The target was a protein containing a ferric siderophore reductase C-terminal domain, and the binder was a 90-residue minibinder. Every structure and every effect on binding described here was computed, not measured.

Target sequence: MTTHQVEQSPSSVGAPPCLSSWLRLGRAFPDLRIHHAAPRTGPGWTTAAALAGDRAALDAMIAFDERLGLDLYGTPSRPDVTAGFSLHRYAWPVALAFTLPWLLERRVPLLPVDRVSINRTTGELTARPAGFHCLPDDPAAGRPDALVVPDRPALDAALRTALAEHFTPLLAAFRPAVRRGPRTLWALVTDDVVDGLWYAAGLLGEEPRAVAELTALLTGDAAAAPFVGTPGFREPDASDSEAPTPTPTQAPTEAPTQAAIPARTRTRVSCCLYYTVRPAELCVSCPRAK

Starting binder sequence: MTPEEKKEVRKHLRKILREVKRELDEVLDENEAVDEKFDEILNGRIDDDSPLGKEIQKLHFKVSAFFDRRIGAYQKLINELRAKIRELRR

Backbone model:
């Protein structure tokens, strides 16, 4: 019964500004549900703030992924690889909380680590934006929590900034366990931002738009540290038309690849390390294949 | 083997395990330091999208693959040493 406490503003405000996008995702992909709610701490839940600031919370999530890897692959994974898989499994769904409202509604939520929690067992997230960026013509631009930006390049910059502000403390916390430099960690996050939105957009019938807008977001003069490289999308050709993605692009709880759509491909900017658990295989998007 | 002989072998295997773990940690430190050097080259000096930036990234992947093979070999040895020590406790 949390809806009535809203309640907190005497003036009527519309629905929470990013919730429509998150509900649309949940109908198309029920394995991931994003709730407009304060962070949760009950069984199965971990806050993003704890992952960033409490080593025991981070170690527990990595231990969960070690057990998952043993169940899926039958052998112990390298500790550095397990930590990287943990980061990936955190990053791709959390990035969607930012990118999907940006794609579908031109709204960028502000979600620092104290505004997010996850449940790795159920595939649920909570996100309670501290505010949101939008364009001047957005019907929600008059809201007290709206931060209006003048145009699409400014909105795209706001998205890059919001993602970077969330992930910076997370990557600092993960770095001692992953044992990689900051560029490699940011390359992994960049790939998760791209792969997550690309997959979700495909389910929603928005794949060509997501491809175009991710390319604009991360290429040329729009590219900005700390993100790495470009999305690397390639157009399908006749020989690639049947190259769906029968294997995951990464370790076992990965964003699925594009399904039932033209077989567009991309090259990742990071190595997913899947070959360390299946030595004869490279992931579909592997940069090592080049 | 007598229980005393098993205990002595386990003691020596634990010493070897500690040394292999120390060597693995050093390789992981070297890998991280190399990543940071590639970061210094690429961030703030060379555009990722440029032909040179792409070449440097390819070199980074080759060096990383070399480190990954070394790290994997150490981890395999650690796993084997741990398994033998557990076997000798039975």
């Amino acid at each position: 019964m949390t809806t009535h406490q809203v309640e907190q503003s005497p003036s009527s405000v519309g629905a929470p500004p990013c919730l429509s996008s998150w509900l649309r995702l949940g109908r198309a992909f029920p394995d991931l549900r994003i709730h407009h709610a304060a962070p949760r701490t009950g069984p199965g839940w971990t806050t993003a703030a704890a992952l960033a600031g409490d080593r025991a919370a981070l170690d527990a999530m990595i231990a969960f992924d070690e057990r998952l890897g043993l169940d899926l692959y039958g052998t112990p994974s390298r500790p550095d690889v397990t930590a990287g898989f943990s980061l990936h499994r955190y990053a791709w769904p959390v990035a969607l909380a930012f990118t999907l409202p940006w794609l579908l509604e031109r709204r960028v939520p502000l979600l620092p680590v104290d505004r997010v929690s996850i449940n790795r067992t159920t595939g649920e997230l909570t996100a309670r934006p501290a505010g949101f960026h939008c364009l001047p013509d957005d019907p929600a631009a008059g809201r007290p929590d709206a931060l209006v930006v003048p145009d699409r390049p400014a909105l795209d910059a706001a998205l890059r900034t919001a993602l970077a502000e969330h992930f910076t403390p997370l990557l600092a916390a993960f770095r001692p366990a992953v044992r990689r430099g900051p560029r490699t960690l940011w390359a992994l996050v960049t790939d998760d931002v791209v792969d997550g939105l690309w997959y979700a957009a495909g389910l929603l019938g928005e794949e060509p738009r997501a491809v175009a807008e991710l390319t604009a977001l991360l290429t040329g003069d729009a590219a900005a540290a700390p993100f790495v490289g470009t999305p690397g999308f390639r157009e399908p050709d006749a020989s690639d038309s049947e190259a769906p993605t029968p294997t995951p692009t990464q370790a076992p709880t990965e964003a699925p690849t594009q399904a039932a759509i033209p077989a567009r491909t991309r090259t990742r900017v990071s190595c997913c390390l899947y070959y360390t658990v299946r030595p004869a295989e490279l992931c579909v998007s592997c940069p090592r294949a080049k | 083997m007598t229980p005393e002989e098993k205990k002595e072998v386990r003691k020596h295997l634990r010493k070897i395990l500690r040394e292999v773990k120390r060597e693995l940690d050093e390789v992981l430190d070297e890998n991280e330091a190399v990543d940071e050097k590639f970061d210094e080259i690429l961030n703030g000096r060379i555009d990722d999208d440029s032909p040179l930036g792409k070449e440097i990234q390819k070199l980074h992947f080759k060096v990383s693959a070399f480190f990954d093979r070394r790290i994997g070999a150490y981890q395999k040895l650690i796993n084997e040493l741990r398994a033998k020590i557990r076997e000798l406790r039975r």

The site lay largely on target loops and was rich in arginine. This side chain offers a positively charged tip for salt bridges and hydrogen bonds, and a long stem against which nonpolar groups can pack. On the binder's first helix, D25 and D29 paired with target R179, and E32 and E36 with target R175, while D35 hydrogen-bonded to target T184 and the backbone of G181. Binder D39, L42, D48 and Q57 surrounded target R183. On the second helix, F61 rested on target S270 and P287, and D68 formed salt bridges with target R78, R180 and R288.

The first variant changed the binder from E to D at position 36, D to T at position 49 and I to W at position 71, and predicted binding was reduced. The shorter D36 kept the salt bridge to target R175 but no longer packed against it, and binder E32 switched its salt bridge from R175 to R179. In the loop, T49 remained peripheral, while W71 lay on target R78 as isoleucine had. A looser hold on R175 may have contributed, although the three substitutions could not be separated.

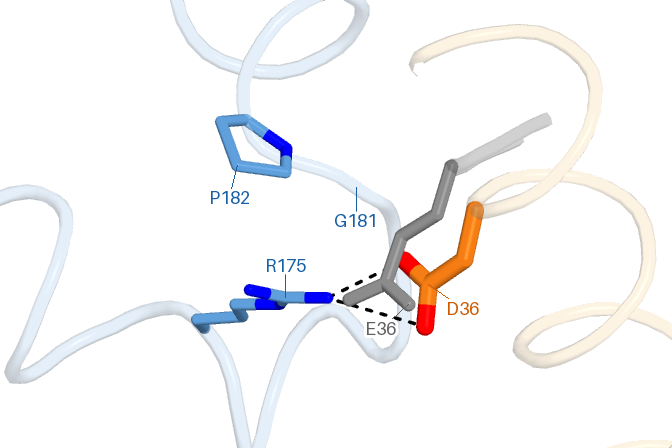
E to D at binder position 36 near target R175, G181 and P182, with the old side chain in gray, the new one in orange and target residues in blue. The close-ups each come from a single predicted structure, whose polar contacts are dashed; the text counts only contacts that most of the models share.

The next variant combined D to N at position 35, F to A at position 61 and Q to Y at position 75, and ranked far lower. No reliable complex was obtained, so only the former contacts could guide interpretation. Asparagine removed the charge from a group that had bonded to target G181 and T184, and alanine removed the ring covering S270 and P287. Tyrosine added bulk where Q75 had met target R78. Any of these could have disturbed the fit.

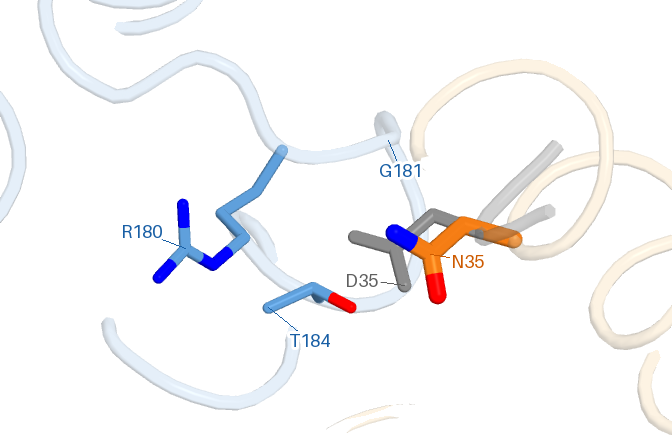
D to N at binder position 35, with target R180, G181 and T184.

Substituting E to M at position 32, E to Q at position 36 and L to S at position 42 had a negative predicted effect. M32 still packed on target R179 and R180, Q36 hydrogen-bonded to R175, and the small, polar S42 remained against R183. Both salt bridges to R175 were gone, however, which offered one plausible explanation. The loss of nonpolar surface beside R183 offered another.

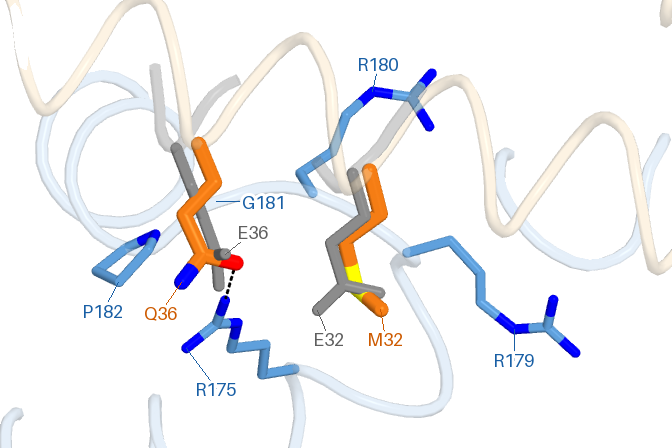
E to M at binder position 32 and E to Q at position 36, with target R175, R179, R180, G181 and P182.

On its own, D to E at position 35 left predicted binding essentially unchanged. The longer side chain gave up the hydrogen bonds to target G181 and T184 and lay against R180, while binder D39 took over a bond to the G181 backbone. Those particular D35 bonds were thus dispensable, at least when the acid was retained and a neighbour could compensate. The starting design remained the running best.

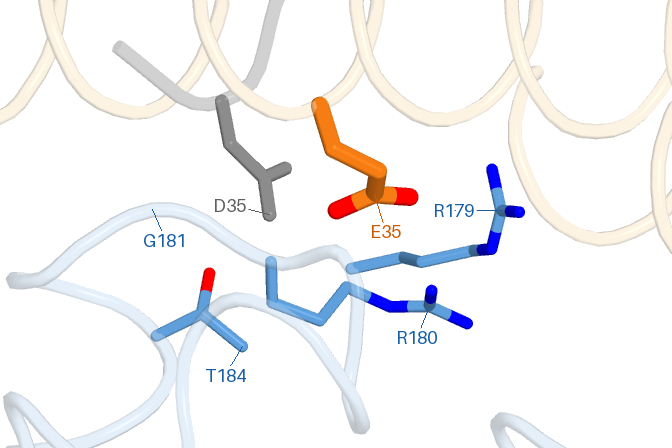
D to E at binder position 35, with target R179, R180, G181 and T184.

Predicted binding was greatly reduced by D to V at position 35, D to N at position 39 and Q to R at position 57. The complex could not be modelled with confidence. Valine could not reproduce the polar contacts of D35, and the other two substitutions removed a negative charge and added a positive one beside target R183. Together they probably made the binder a poorer electrostatic match for the site.

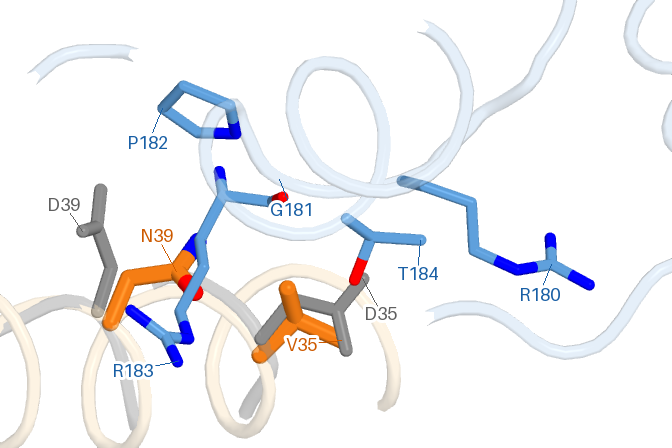
D to V at binder position 35 and D to N at position 39, with the variant laid onto the earlier design's pose beside target R180, G181, P182, R183 and T184.

A variant with N to Y at position 31, H to Y at position 60 and F to Y at position 61 ranked about level with the running best and was not retained. Y31 packed on target R180 and Y60 hydrogen-bonded to T184, where the original residues had made only glancing contact. Y61 stayed on target P287 and added a bond to the backbone of V269. These gains may have been offset in the binder loop, where D48 lost its contacts with target G229.

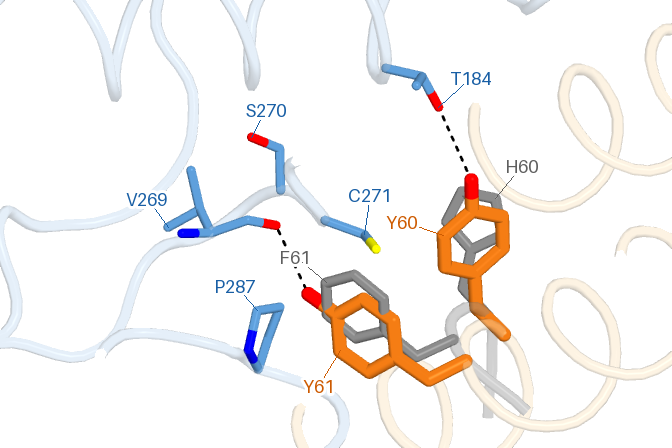
F to Y at binder position 61 and H to Y at position 60, with target T184, V269, S270, C271 and P287.

With D to P at position 35, E to Q at position 36 and F to V at position 61, the predicted effect was strongly negative. No dependable binding arrangement emerged. Proline lacks the backbone hydrogen needed within a helix and may have distorted the segment facing target G181. Glutamine also forfeited the charge pairing with target R175, and valine offered much less surface to P287 than an aromatic ring.

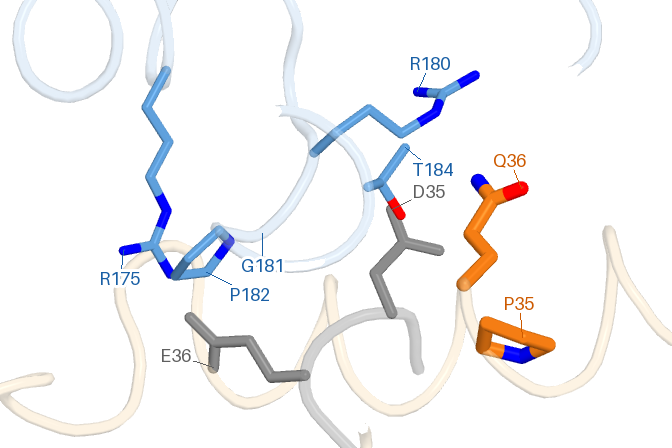
D to P at binder position 35 and E to Q at position 36, with target R175, R180, G181, P182 and T184.

The single substitution L to F at position 42 improved predicted binding. Both residues packed against target R183 from the first helix, so the difference presumably lay in the quality of that contact. A flat aromatic ring can cover more of an arginine and interact favorably with its positive charge. The variant became the running best, even though binder L28 lost contact with target D80 and binder R69 came close to the similarly charged target R288.

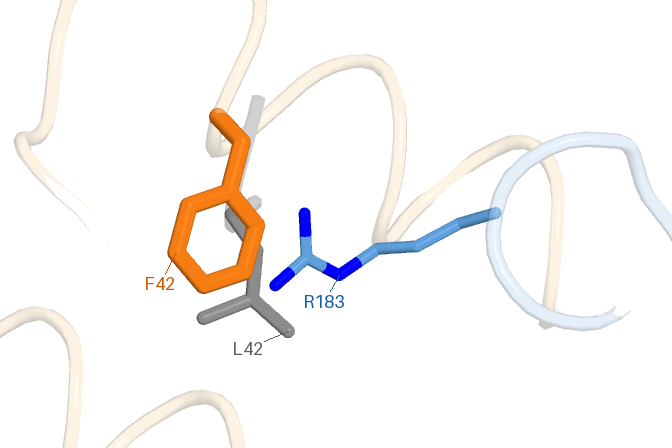
L to F at binder position 42, with target R183.

On that background, D to N at position 48, S to E at position 64 and I to L at position 71 were together expected to help. N48 replaced the salt bridge to target R183 with a hydrogen bond and packed along V228 and G229. Whereas serine had scarcely reached the target, E64 formed a salt bridge with R180, and L71 preserved the packing on R78. The repulsive approach of binder R69 to target R288 also disappeared. The new charge pair was a plausible source of the gain, but it was not tested alone, and all three substitutions were carried forward.

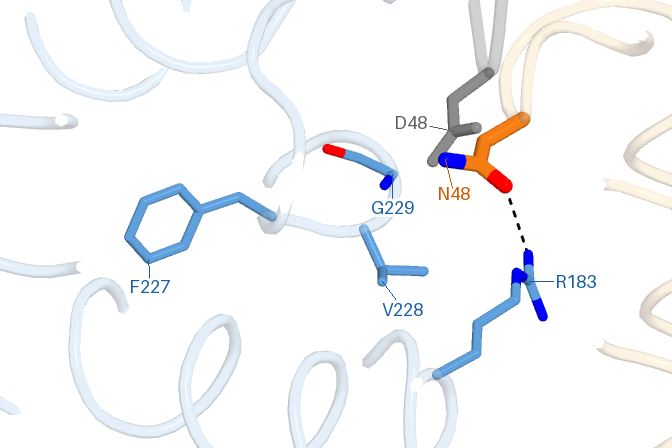
D to N at binder position 48, with target R183, F227, V228 and G229.

Changing E to Q at position 36, F to E at position 61 and L to I at position 71 sharply reduced predicted binding. The position of the binder became uncertain. Isoleucine merely restored the starting residue, which directed suspicion to the other two substitutions. One removed the salt bridge to target R175, and the other put a carboxylate where a ring had packed on S270, P287 and R288. An acid was evidently not enough to rescue the variant, even next to an arginine.

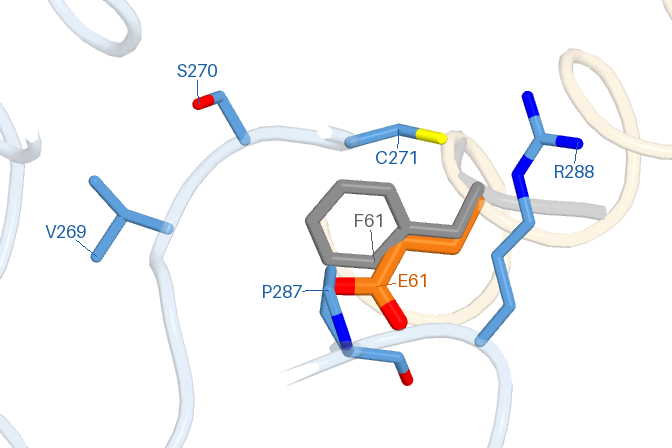
F to E at binder position 61, with the variant laid onto the earlier design's pose beside target V269, S270, C271, P287 and R288.

Another variant carried E to W at position 36, F to L at position 42 and Q to M at position 57, and it ranked lower. W36 spread over target R175, G181 and P182, but neither it nor binder E32 now formed a salt bridge with R175. M57 lost the hydrogen bond to target R183, and L42 undid the earlier favorable substitution. The added packing apparently did not make up for the changes around these two arginines.

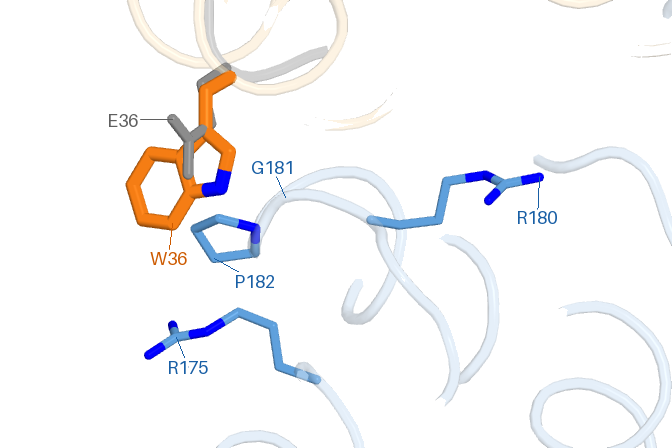
E to W at binder position 36, with target R175, R180, G181 and P182.

Taken alone, Q to T at position 57 was expected to hurt. Threonine still hydrogen-bonded to target R183, but elsewhere binder F61 left P287, N48 left G229 and D68 lost its salt bridge to R78. Keeping the bond with a shorter, branched side chain may have required a shift of the binder that weakened these other contacts.

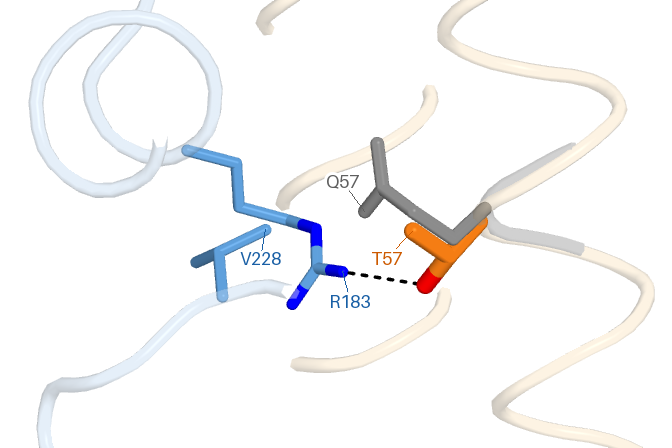
Q to T at binder position 57, with the old binder laid onto the new pose beside target R183 and V228.

For D to T at position 47, the predicted effect was negative. This loop residue only brushed the target, at A222 before the substitution and at D221 afterwards, so its own contacts did not explain the result. Farther away, binder Q75 lost contact with target S77, and binder N79 with target P76. The running best was kept.

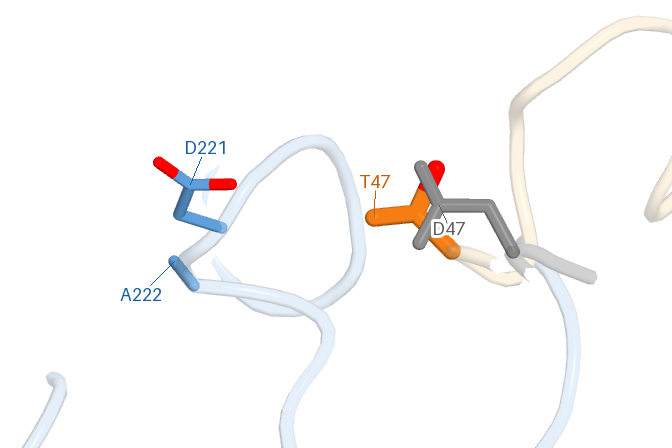
D to T at binder position 47, with target D221 and A222.

The combination of N to F at position 31, E to M at position 32 and I to V at position 46 ranked higher and became the running best. F31 packed against target R180, which asparagine had only grazed. M32 gave up a salt bridge but lay along target R175, R179 and R180, and V46, like isoleucine, made no consistent target contact. Binder L24 also gained packing on target P79, and E64 a salt bridge with R288. Methionine had appeared earlier in a lower-ranking variant, but here it was accompanied by F31, E36 and F42. This suggested that nonpolar cover of the arginine stems could be useful while E36 still paired with R175, although no substitution could be credited individually.

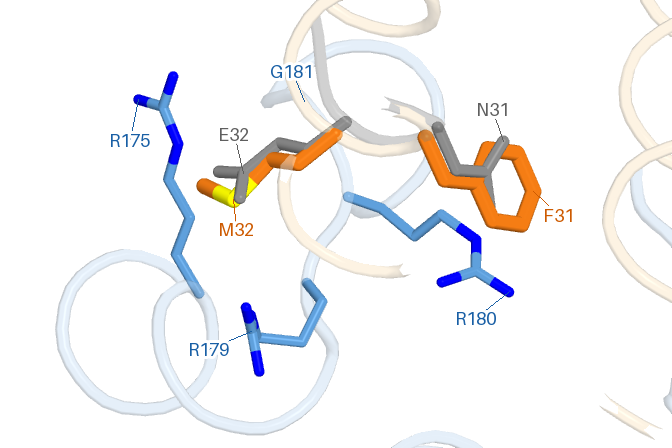
E to M at binder position 32 and N to F at position 31, with target R175, R179, R180 and G181.

This variant was the best overall, with a confidently modelled interface and predicted binding far above that of the starting design. It retained F31, M32, F42, V46, N48, E64 and L71.

Final binder sequence: MTPEEKKEVRKHLRKILREVKRELDEVLDEFMAVDEKFDEIFNGRVDNDSPLGKEIQKLHFKVEAFFDRRLGAYQKLINELRAKIRELRR

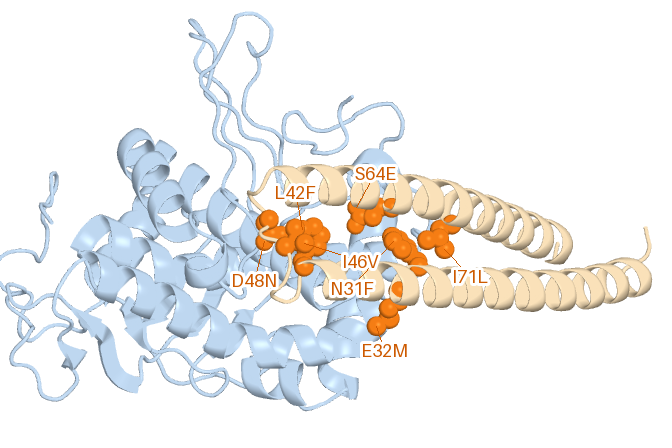
The whole final complex, with the target in pale blue, the binder in pale orange and the side chains that differ from the start as orange spheres.

The predictions favored a binder that met the target's arginines with both charge and packing. Acids at binder positions 25 and 29 paired with R179, E36 with R175, E64 with R288, and D68 with R78 and R288. Among them, F31 and M32 covered R180 and its neighbours, and L71 rested on R78. Target R183 was best served by an aromatic ring at position 42, the only gain isolated to one substitution, with Q57 and N48 supplying hydrogen bonds. Position 35 accommodated either acid, and position 61 either phenylalanine or tyrosine against target P287.

The predictions argued against threonine at position 47 or 57, each unfavorable on its own. They also discouraged removing the acid at position 35, replacing E36 or losing the ring at position 61, although that evidence came entirely from variants with several substitutions.